Researcher: The target is a terminase from a viral metagenome: MPKVNNGQVIMAKEAVQGLANRRDIPAKYHVALLRWTRKFIDELAAVQDARNSIILKYAGEEGTTVNVDDEHYKDCLKEVSDLMLEESKLDEELVKIPGTVTKDGAEQDIFIDGADLLMLEPFIEIIEG

The starting antibody Fv is: VH: QVQLVQSGAEVKKPGASVKVSCKASGYTFTSHSMHWVRQAPGQGLEWMGYIDAKSGTTEYNQKFKDRVTMTRDTSTSTVYMELSSLRSEDTAVYYCARLGVNENSLAYWGQGTLVTVSS VL: DVVMTQSPLSLPVTLGQPASISCRSSQSLDNIVLEMDLHWFQQRPGQSPRRLIYKASNRASGVPDRFSGSGSGTDFTLKISRVEAEDVGVYYCSQFVQVPMTFGGGTKVEIK

Here is the predicted structure of the unmutated complex.
């Protein structure tokens, strides 16, 4: 089972949403992807809440961030960074995504943006279609 | 509502010092740091450093560390920037500026103070 | 130090036409506390700088919606959808993910 940290969960948000919204993934794989995506979203929300709680602690008012010239910035950054390095509670097997699909009787490649693939790498396995 | 009002233009000779003031109003002075940014004629913007108005703690651009001193007077809500051992290259407009709350970017700027260094 | 590189250095534009200004940083400006810490400023002739965009894409108060910012990581763009005469001036990008705060070299926008 893959070990990922909270930072990898945060960074993958948009790539996971993009993957879950694709229309070219067969239902067989898409159902498993959607089940996993629900667990990913729950864990993402928990990590975001923990990060926001740390930031609020240091911001002191209606804070949504801490400016670099704030005396607490370095402590805030360290605590948030430590949170991001913690092991994620998202403890799931790799999601299997086909590299090719059959459409209109012909085999076609599934194309994933390289930037998205980099973010998805800890969570997915590309398999032969 | 936030206003930063700077002292007037200065003419100095090489080797002298200049002290520019920046009076703040429209916010709680001790809740924010004040930054200084300079601009030589026809040139871009150059960050010099900041002073925390509450503690007086400073952070200087290393380029100016040996020649710049920033201070503040909380009773008058005024920040000062002093640049010593002036050279002709120090001829510039000097701006005070403050970050926006939770924006990490210079939202408020003074009107600028021209410092001319010439023989 | 984070080096900020702007292009073009000079941008002659026709009134009513779009304009686009690029800013690249020598390192990523993504920060887990600060978010995307890239900011845009306008300086009209004879005036102090004025903030247009903060955190890559957020328009400052009072800035017309013809100004927009985009980008992430190390590559950022400021766009003016339809240039007006009042948009003449020099535009700067800036970062403050770390000390020292640094600015791009500027892009002079002028009407041709």
């Amino acid at each position: 089972m893959p070990k990922v940290n909270n930072g990898q969960v945060i960074m993958a948000k948009e790539a996971v949403q993009g993957l879950a919204n694709r229309r070219d993934i067969p239902a067989k794989y898409h159902v498993a992807l959607l089940r996993w995506t629900r667990k990913f979203i729950d864990e993402l929300a928990a990590v975001q809440d923990a990060r926001n709680s740390i930031i609020l602690k240091y911001a002191g008012e209606e804070g949504t961030t801490v400016n670099v010239d704030d005396e607490h910035y370095k402590d805030c950054l360290k605590e948030v960074s430590d949170l991001m390095l913690e092991e994620s509670k998202l403890d799931e097997e790799l999601v299997k995504i086909p590299g090719t699909v059959t459409k209109d009787g012909a085999e076609q490649d599934i194309f994933i943006d390289g930037a998205d693939l980099l973010m998805l790498e800890p969570f997915i396995e590309i398999i032969e279609g | 509502q936030v206003q930063l009002v700077q002292s007037g233009a200065e003419v100095k000779k090489p080797g002298a010092s200049v002290k520019v003031s920046c009076k703040a109003s429209g916010y709680t002075f001790t809740s924010h740091s004040m930054h200084w940014v300079r601009q030589a004629p026809g040139q871009g913007l150059e960050w010099m450093g900041y002073i925390d108005a509450k503690s007086g703690t400073t952070e200087y651009n290393q380029k100016f560390k040996d020649r710049v001193t920033m201070t503040r007077d909380t009773s008058t809500s005024t920040v000062y920037m002093e640049l010593s051992s002036l050279r002709s290259e120090d001829t510039a407009v000097y701006y005070c500026a403050r970050l926006g709350v939770n924006e990490n970017s210079l939202a408020y700027w003074g009107q600028g103070t021209l410092v001319t260094v010439s023989s | 130090d984070v080096v900020m590189t702007q292009s073009p250095l000079s941008l002659p534009v026709t009134l009513g036409q779009p304009a686009s200004i690029s800013c690249r940083s020598s390192q990523s400006l993504d920060n887990i506390v600060l978010e995307m810490d890239l900011h845009w400023f306008q300086q009209r002739p004879g005036q102090s700088p004025r903030r247009l965009i903060y955190k890559a894409s957020n328009r400052a108060s009072g800035v017309p919606d013809r100004f927009s910012g985009s980008g992430s990581g190390t590559d950022f763009t400021l766009k003016i959808s339809r240039v007006e005469a009042e948009d003449v001036g020099v535009y700067y990008c800036s970062q403050f993910v770390q000390v020292p705060m640094t600015f791009g070299g500027g892009t002079k926008v002028e009407i041709k």

Modeller: All structures and binding outcomes here are computed by a prediction model, not measured.

Researcher: Numbering each chain sequentially, with H: for heavy, L: for light and no prefix for the target, what do H:Y50K, H:L99Y and H:N104Q do together?

Modeller: Predicted affinity falls sharply. Originally, H:Y50 in CDR-H2 rests against D69, while in CDR-H3, H:L99 touches N67 and D69, and H:N104 hydrogen-bonds to N67 and the V68 backbone. Larger residues may disrupt that fit, but the mutant has no reliable pose, so the cause is unresolved.

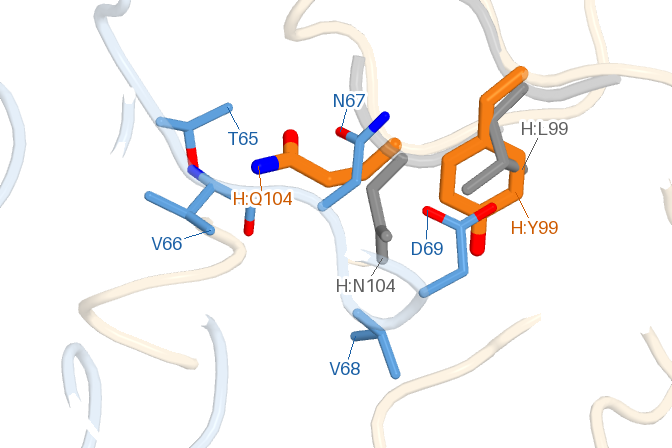
H:N104Q and H:L99Y overlaid on the earlier pose near N67, V68 and D69, with old side chains gray, new ones orange and target residues blue. In every panel, a dashed line is a polar contact in that particular model; the text goes by what most predictions agree on, which may be fewer bonds.

Researcher: What about H:N102D in CDR-H3?

Modeller: It comes out ahead in the prediction and becomes the best design so far. Asparagine lay against G63 and T65. Aspartate keeps those contacts and adds hydrogen bonds to T64 and the backbone of T64 and T65. A carboxylate suits a loop offering hydroxyl and amide donors, which probably outweighs the loss of backbone hydrogen bonds from H:E103 to N67 and L:I32 to R51.

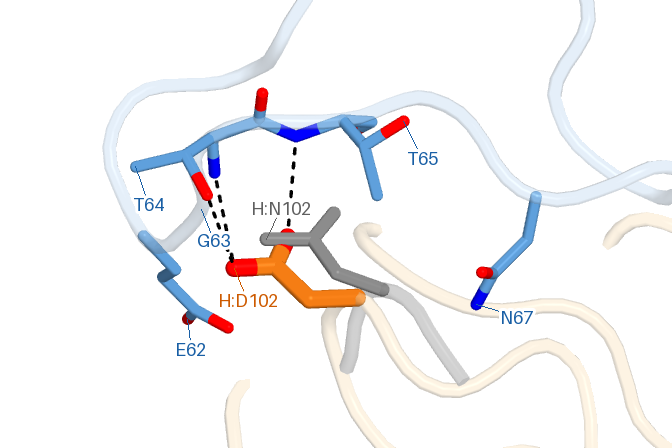
H:N102D beside target residues G63, T64 and T65.

Researcher: And L:D30Y in CDR-L1?

Modeller: It is computed to be strongly unfavorable and is dropped. Aspartate had no steady partner. Tyrosine reaches M11, and L:L34 meets I10, but L:N31 loses its hydrogen bond to Y73, and both H:H32 and H:V101 let go of E62. The new contacts may come at the cost of shifting the antibody.

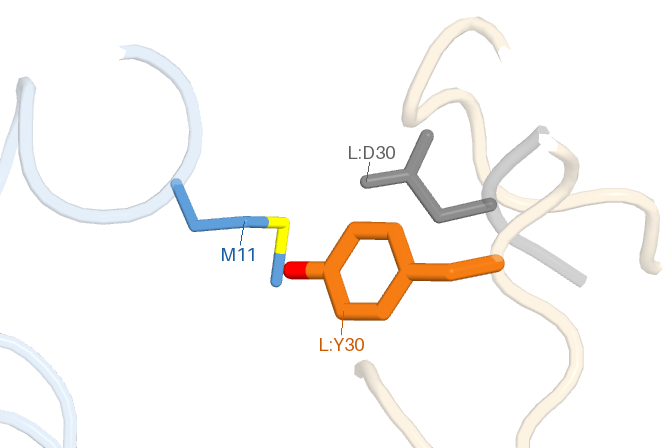
L:D30Y with target residue M11.

Researcher: How does a mutant with H:E103Q, H:L106F and L:M36Q fare?

Modeller: It comes out far behind in the prediction. H:E103 only grazed N67, and neither H:L106 in CDR-H3 nor L:M36 in CDR-L1 had a lasting target contact. These residues might support the loops' shapes, but without a dependable pose, the contacts cannot explain the loss.

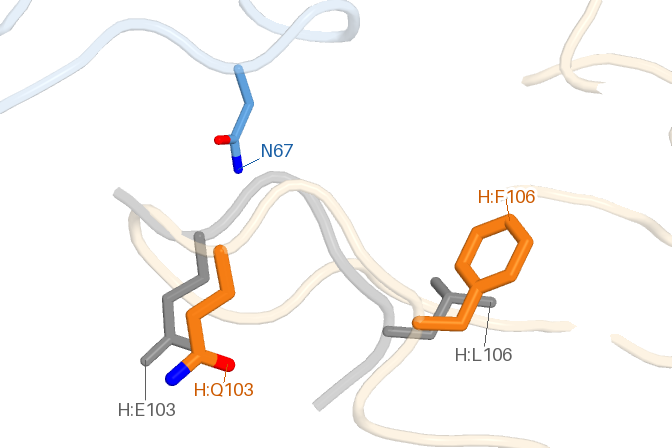
H:E103Q and H:L106F with target residue N67.

Researcher: What happens with H:S31N, H:S33A and L:L34T?

Modeller: Predicted affinity rises, and the best design so far takes all three. In CDR-H1, H:N31 hydrogen-bonds to E62, which serine did not steadily reach. H:A33 stays against D69 but gives up serine's bond to its backbone. In CDR-L1, leucine's packing against V68 and Y73 gives way to light threonine contacts. Elsewhere, H:D102 adds a hydrogen bond to T65, and L:V33 reaches I55. Smaller side chains may let the loops settle, though no substitution can be credited alone.

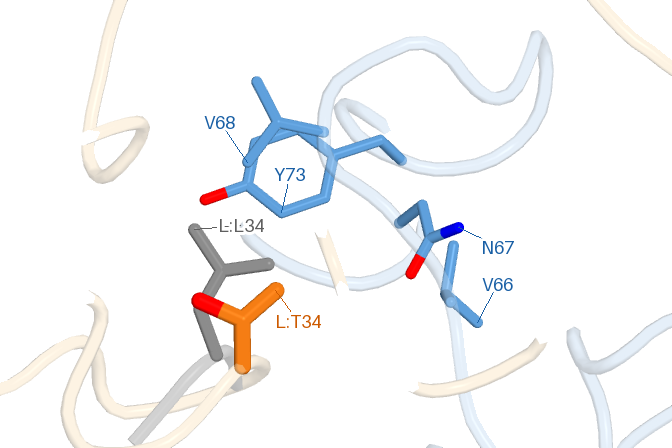
L:L34T near target residues V66, N67, V68 and Y73.

Researcher: Does L:D37S in CDR-L1 matter?

Modeller: Predicted affinity is essentially unchanged, so aspartate stays. Neither side chain holds onto the target, although L:T34 now leans on N67. The charge here seems dispensable.

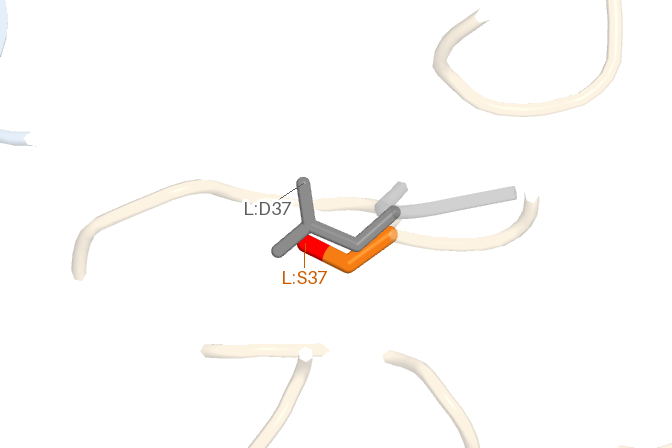
L:D37S, with no target residue close enough to be drawn.

Researcher: What about combining H:D102F, L:V33G and L:F96V?

Modeller: That is expected to reduce affinity greatly, and no credible pose emerges. Phenylalanine cannot reproduce aspartate's side-chain hydrogen bonds with T64 and T65. Glycine removes the valine nestled among I55, Y73, C76, L77 and V80 on the target's helices. In CDR-L3, valine shortens the side chain that covered V68. Any of these could be costly.

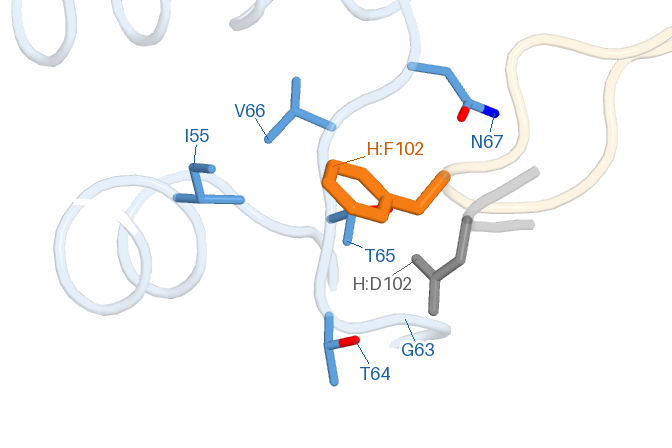
H:D102F overlaid on the earlier pose near G63, T64 and T65.

Researcher: How does L:D30Y behave now that the design carries H:S31N, H:S33A and L:L34T?

Modeller: It comes out about level in the prediction and is not kept. Where aspartate had no partner, tyrosine touches M11 and hydrogen-bonds to R51, while L:E35 forms a salt bridge with R51. These contacts bring no clear gain, but the earlier penalty is gone, suggesting that the surrounding residues decide whether the ring fits.

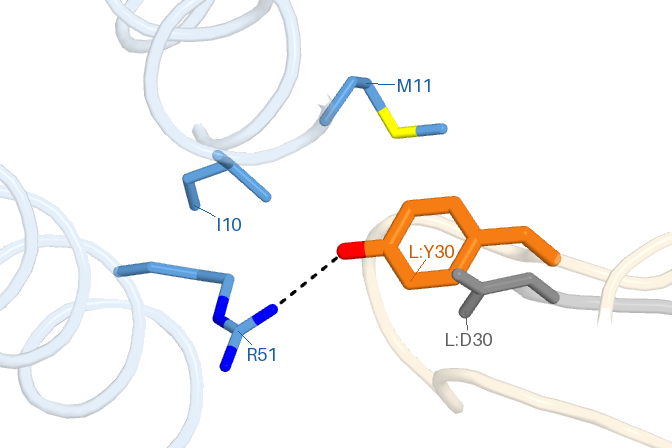
L:D30Y near target residues I10, M11 and R51.

Researcher: And L:D30Y together with H:M34L and L:E35G?

Modeller: This mutant is computed to be favorable and becomes the best design so far. L:Y30 again gains a hydrogen bond to R51. Neither H:34 in CDR-H1 nor L:35 in CDR-L1 steadily touches the target, before or after. Since tyrosine alone was neutral, one or both companions appear to matter. Glycine might ease the loop's conformation, or leucine might improve internal packing.

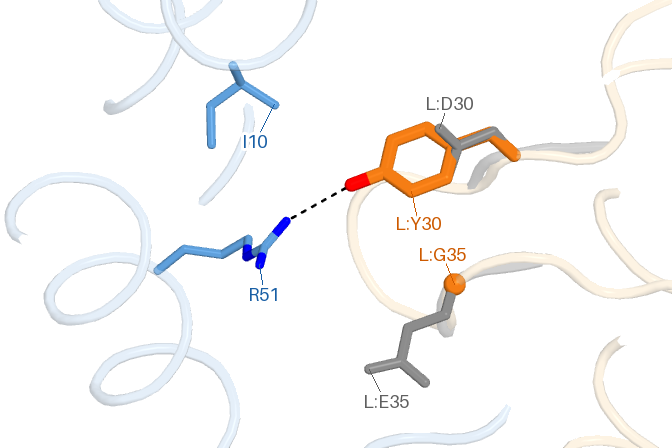
L:D30Y and L:E35G with target residues I10 and R51.

Researcher: What do H:D52Y, L:T34M and L:V97W do?

Modeller: Predicted affinity falls, so none is kept. In CDR-H2, tyrosine lies against E71, which aspartate only brushed. Methionine trades threonine's light contacts for packing against T65 and V66. In CDR-L3, tryptophan merely skims V68 and Y73, as valine did. Meanwhile, H:K54 loses its salt bridge to E71, and H:D102 loses a hydrogen bond to T65. The added bulk may displace useful polar contacts.

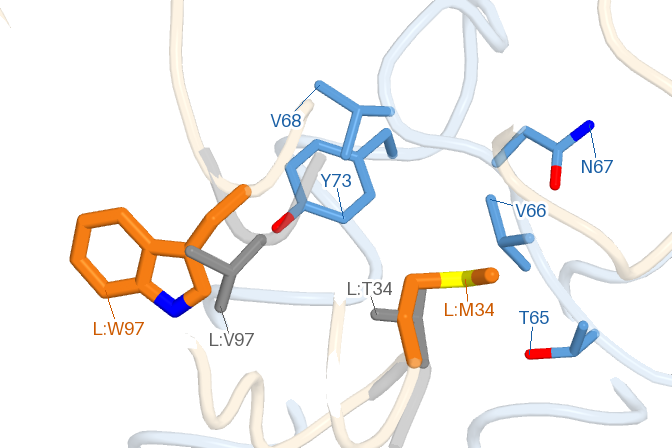
L:T34M and L:V97W near T65, V66, V68 and Y73.

Researcher: What about L:T34V alone?

Modeller: The prediction is a near tie, and threonine stays. Valine has a similar shape and still brushes V66, N67 and V68, though no longer Y73. Threonine's hydroxyl therefore seems unimportant.

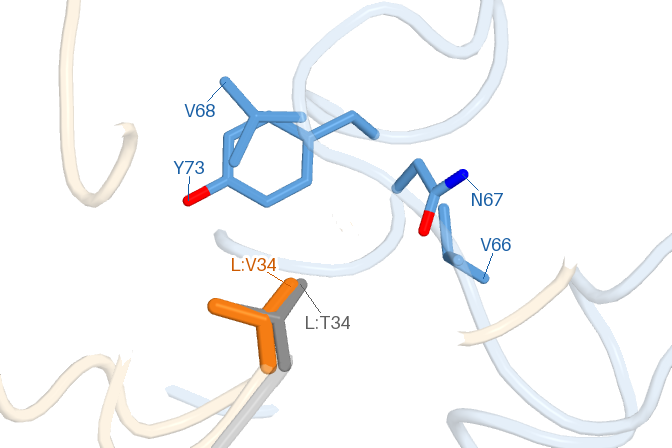
L:T34V beside target residues V66, N67, V68 and Y73.

Researcher: How about H:Y50V, L:N31F and L:V97W?

Modeller: The mutant lands far behind in the prediction. Valine hardly reaches D69, where tyrosine's ring rested. Phenylalanine loses asparagine's hydrogen bond to Y73 and finds no replacement, while tryptophan again only skims V68 and Y73. L:V33 also slips off I55 and C76. The grip on both loop and helices appears to loosen, though each substitution's share is unknown.

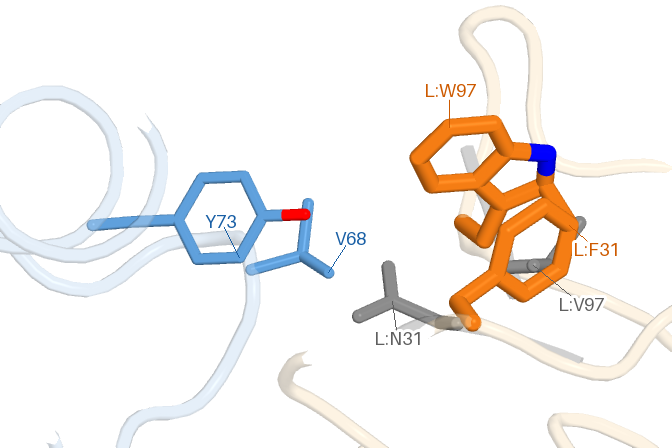
L:N31F and L:V97W with target residues V68 and Y73.

Researcher: And H:K54G, H:D102R and L:Y30K?

Modeller: Together they are expected to reduce affinity severely. Glycine removes the CDR-H2 salt bridge to E71. Arginine still touches T64 and T65 but lacks aspartate's hydrogen bonds, as might be expected when an acceptor becomes a donor. Lysine only grazes I10 and loses tyrosine's bond to R51, whose positive charge may repel it. H:N31 and H:H32 also release E62, while L:I32 shifts from R51 toward L77 and S81.

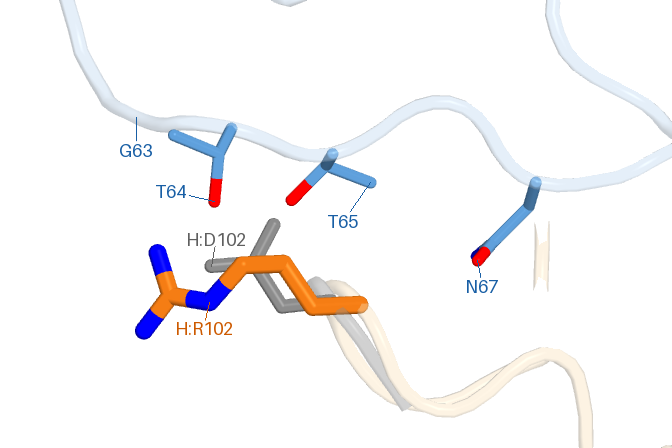
H:D102R near target residues G63, T64, T65 and N67.

Researcher: What does H:D52Y do by itself?

Modeller: Predicted affinity hardly moves, and aspartate is retained. Tyrosine rests on E71 more fully than aspartate did, and L:T34 meets N67, but the H:K54 salt bridge disappears. The exchange seems roughly even, so the earlier loss with L:T34M and L:V97W probably involved at least one of those two.

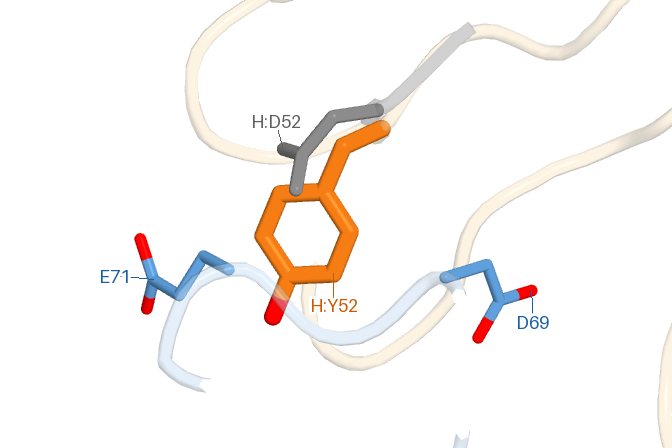
H:D52Y beside target residues D69 and E71.

Researcher: Which design is best overall?

Modeller: The one carrying H:S31N, H:S33A, H:M34L, H:N102D, L:D30Y, L:L34T and L:E35G. It comes out far ahead of the start in the prediction, with a confidently modelled interface.

Its sequence is: VH: QVQLVQSGAEVKKPGASVKVSCKASGYTFTNHALHWVRQAPGQGLEWMGYIDAKSGTTEYNQKFKDRVTMTRDTSTSTVYMELSSLRSEDTAVYYCARLGVDENSLAYWGQGTLVTVSS VL: DVVMTQSPLSLPVTLGQPASISCRSSQSLYNIVTGMDLHWFQQRPGQSPRRLIYKASNRASGVPDRFSGSGSGTDFTLKISRVEAEDVGVYYCSQFVQVPMTFGGGTKVEIK

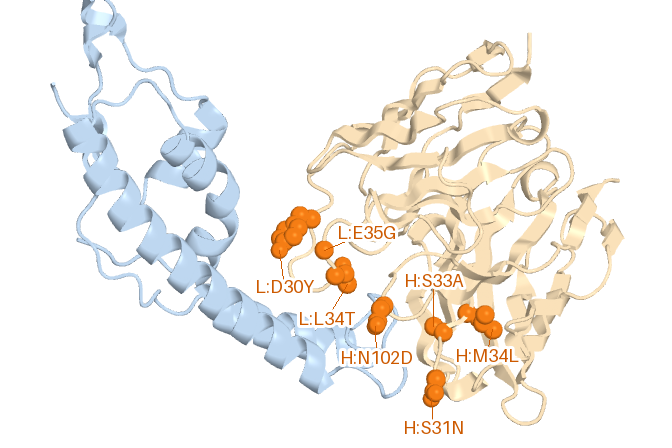
The final complex, with the target pale blue, the binder pale orange and side chains that differ from the start as orange spheres.

Researcher: What does this target want from a binder?

Modeller: The predictions favor a largely polar grip on the loop from E62 to E71, with hydrophobic packing against the neighboring helices. The clearest single gain is aspartate at H:102, accepting hydrogen bonds from T64 and T65. Around it, H:N31 and H:H32 bond to E62, H:G100 and H:N104 to N67, and H:H35 to D69, while H:K54 pairs with E71. H:Y50, H:L99 and L:F96 supply broad surfaces against the stretch from N67 to D69.

On the helices, the predictions favor aliphatic side chains at L:32 and L:33 against V80 and its neighbors, and hydrogen-bonding ones at L:30 and L:31 for R51 and Y73. Tyrosine at L:30 depends on its surroundings, and either threonine or valine suits L:34.

They argue against bulky or positive residues at H:102, stripping back L:V33 or H:Y50, and adding bulk at both L:34 and L:97, though these warnings all come from combined substitutions. Extra contact seems to offer little when it displaces an existing hydrogen bond or salt bridge.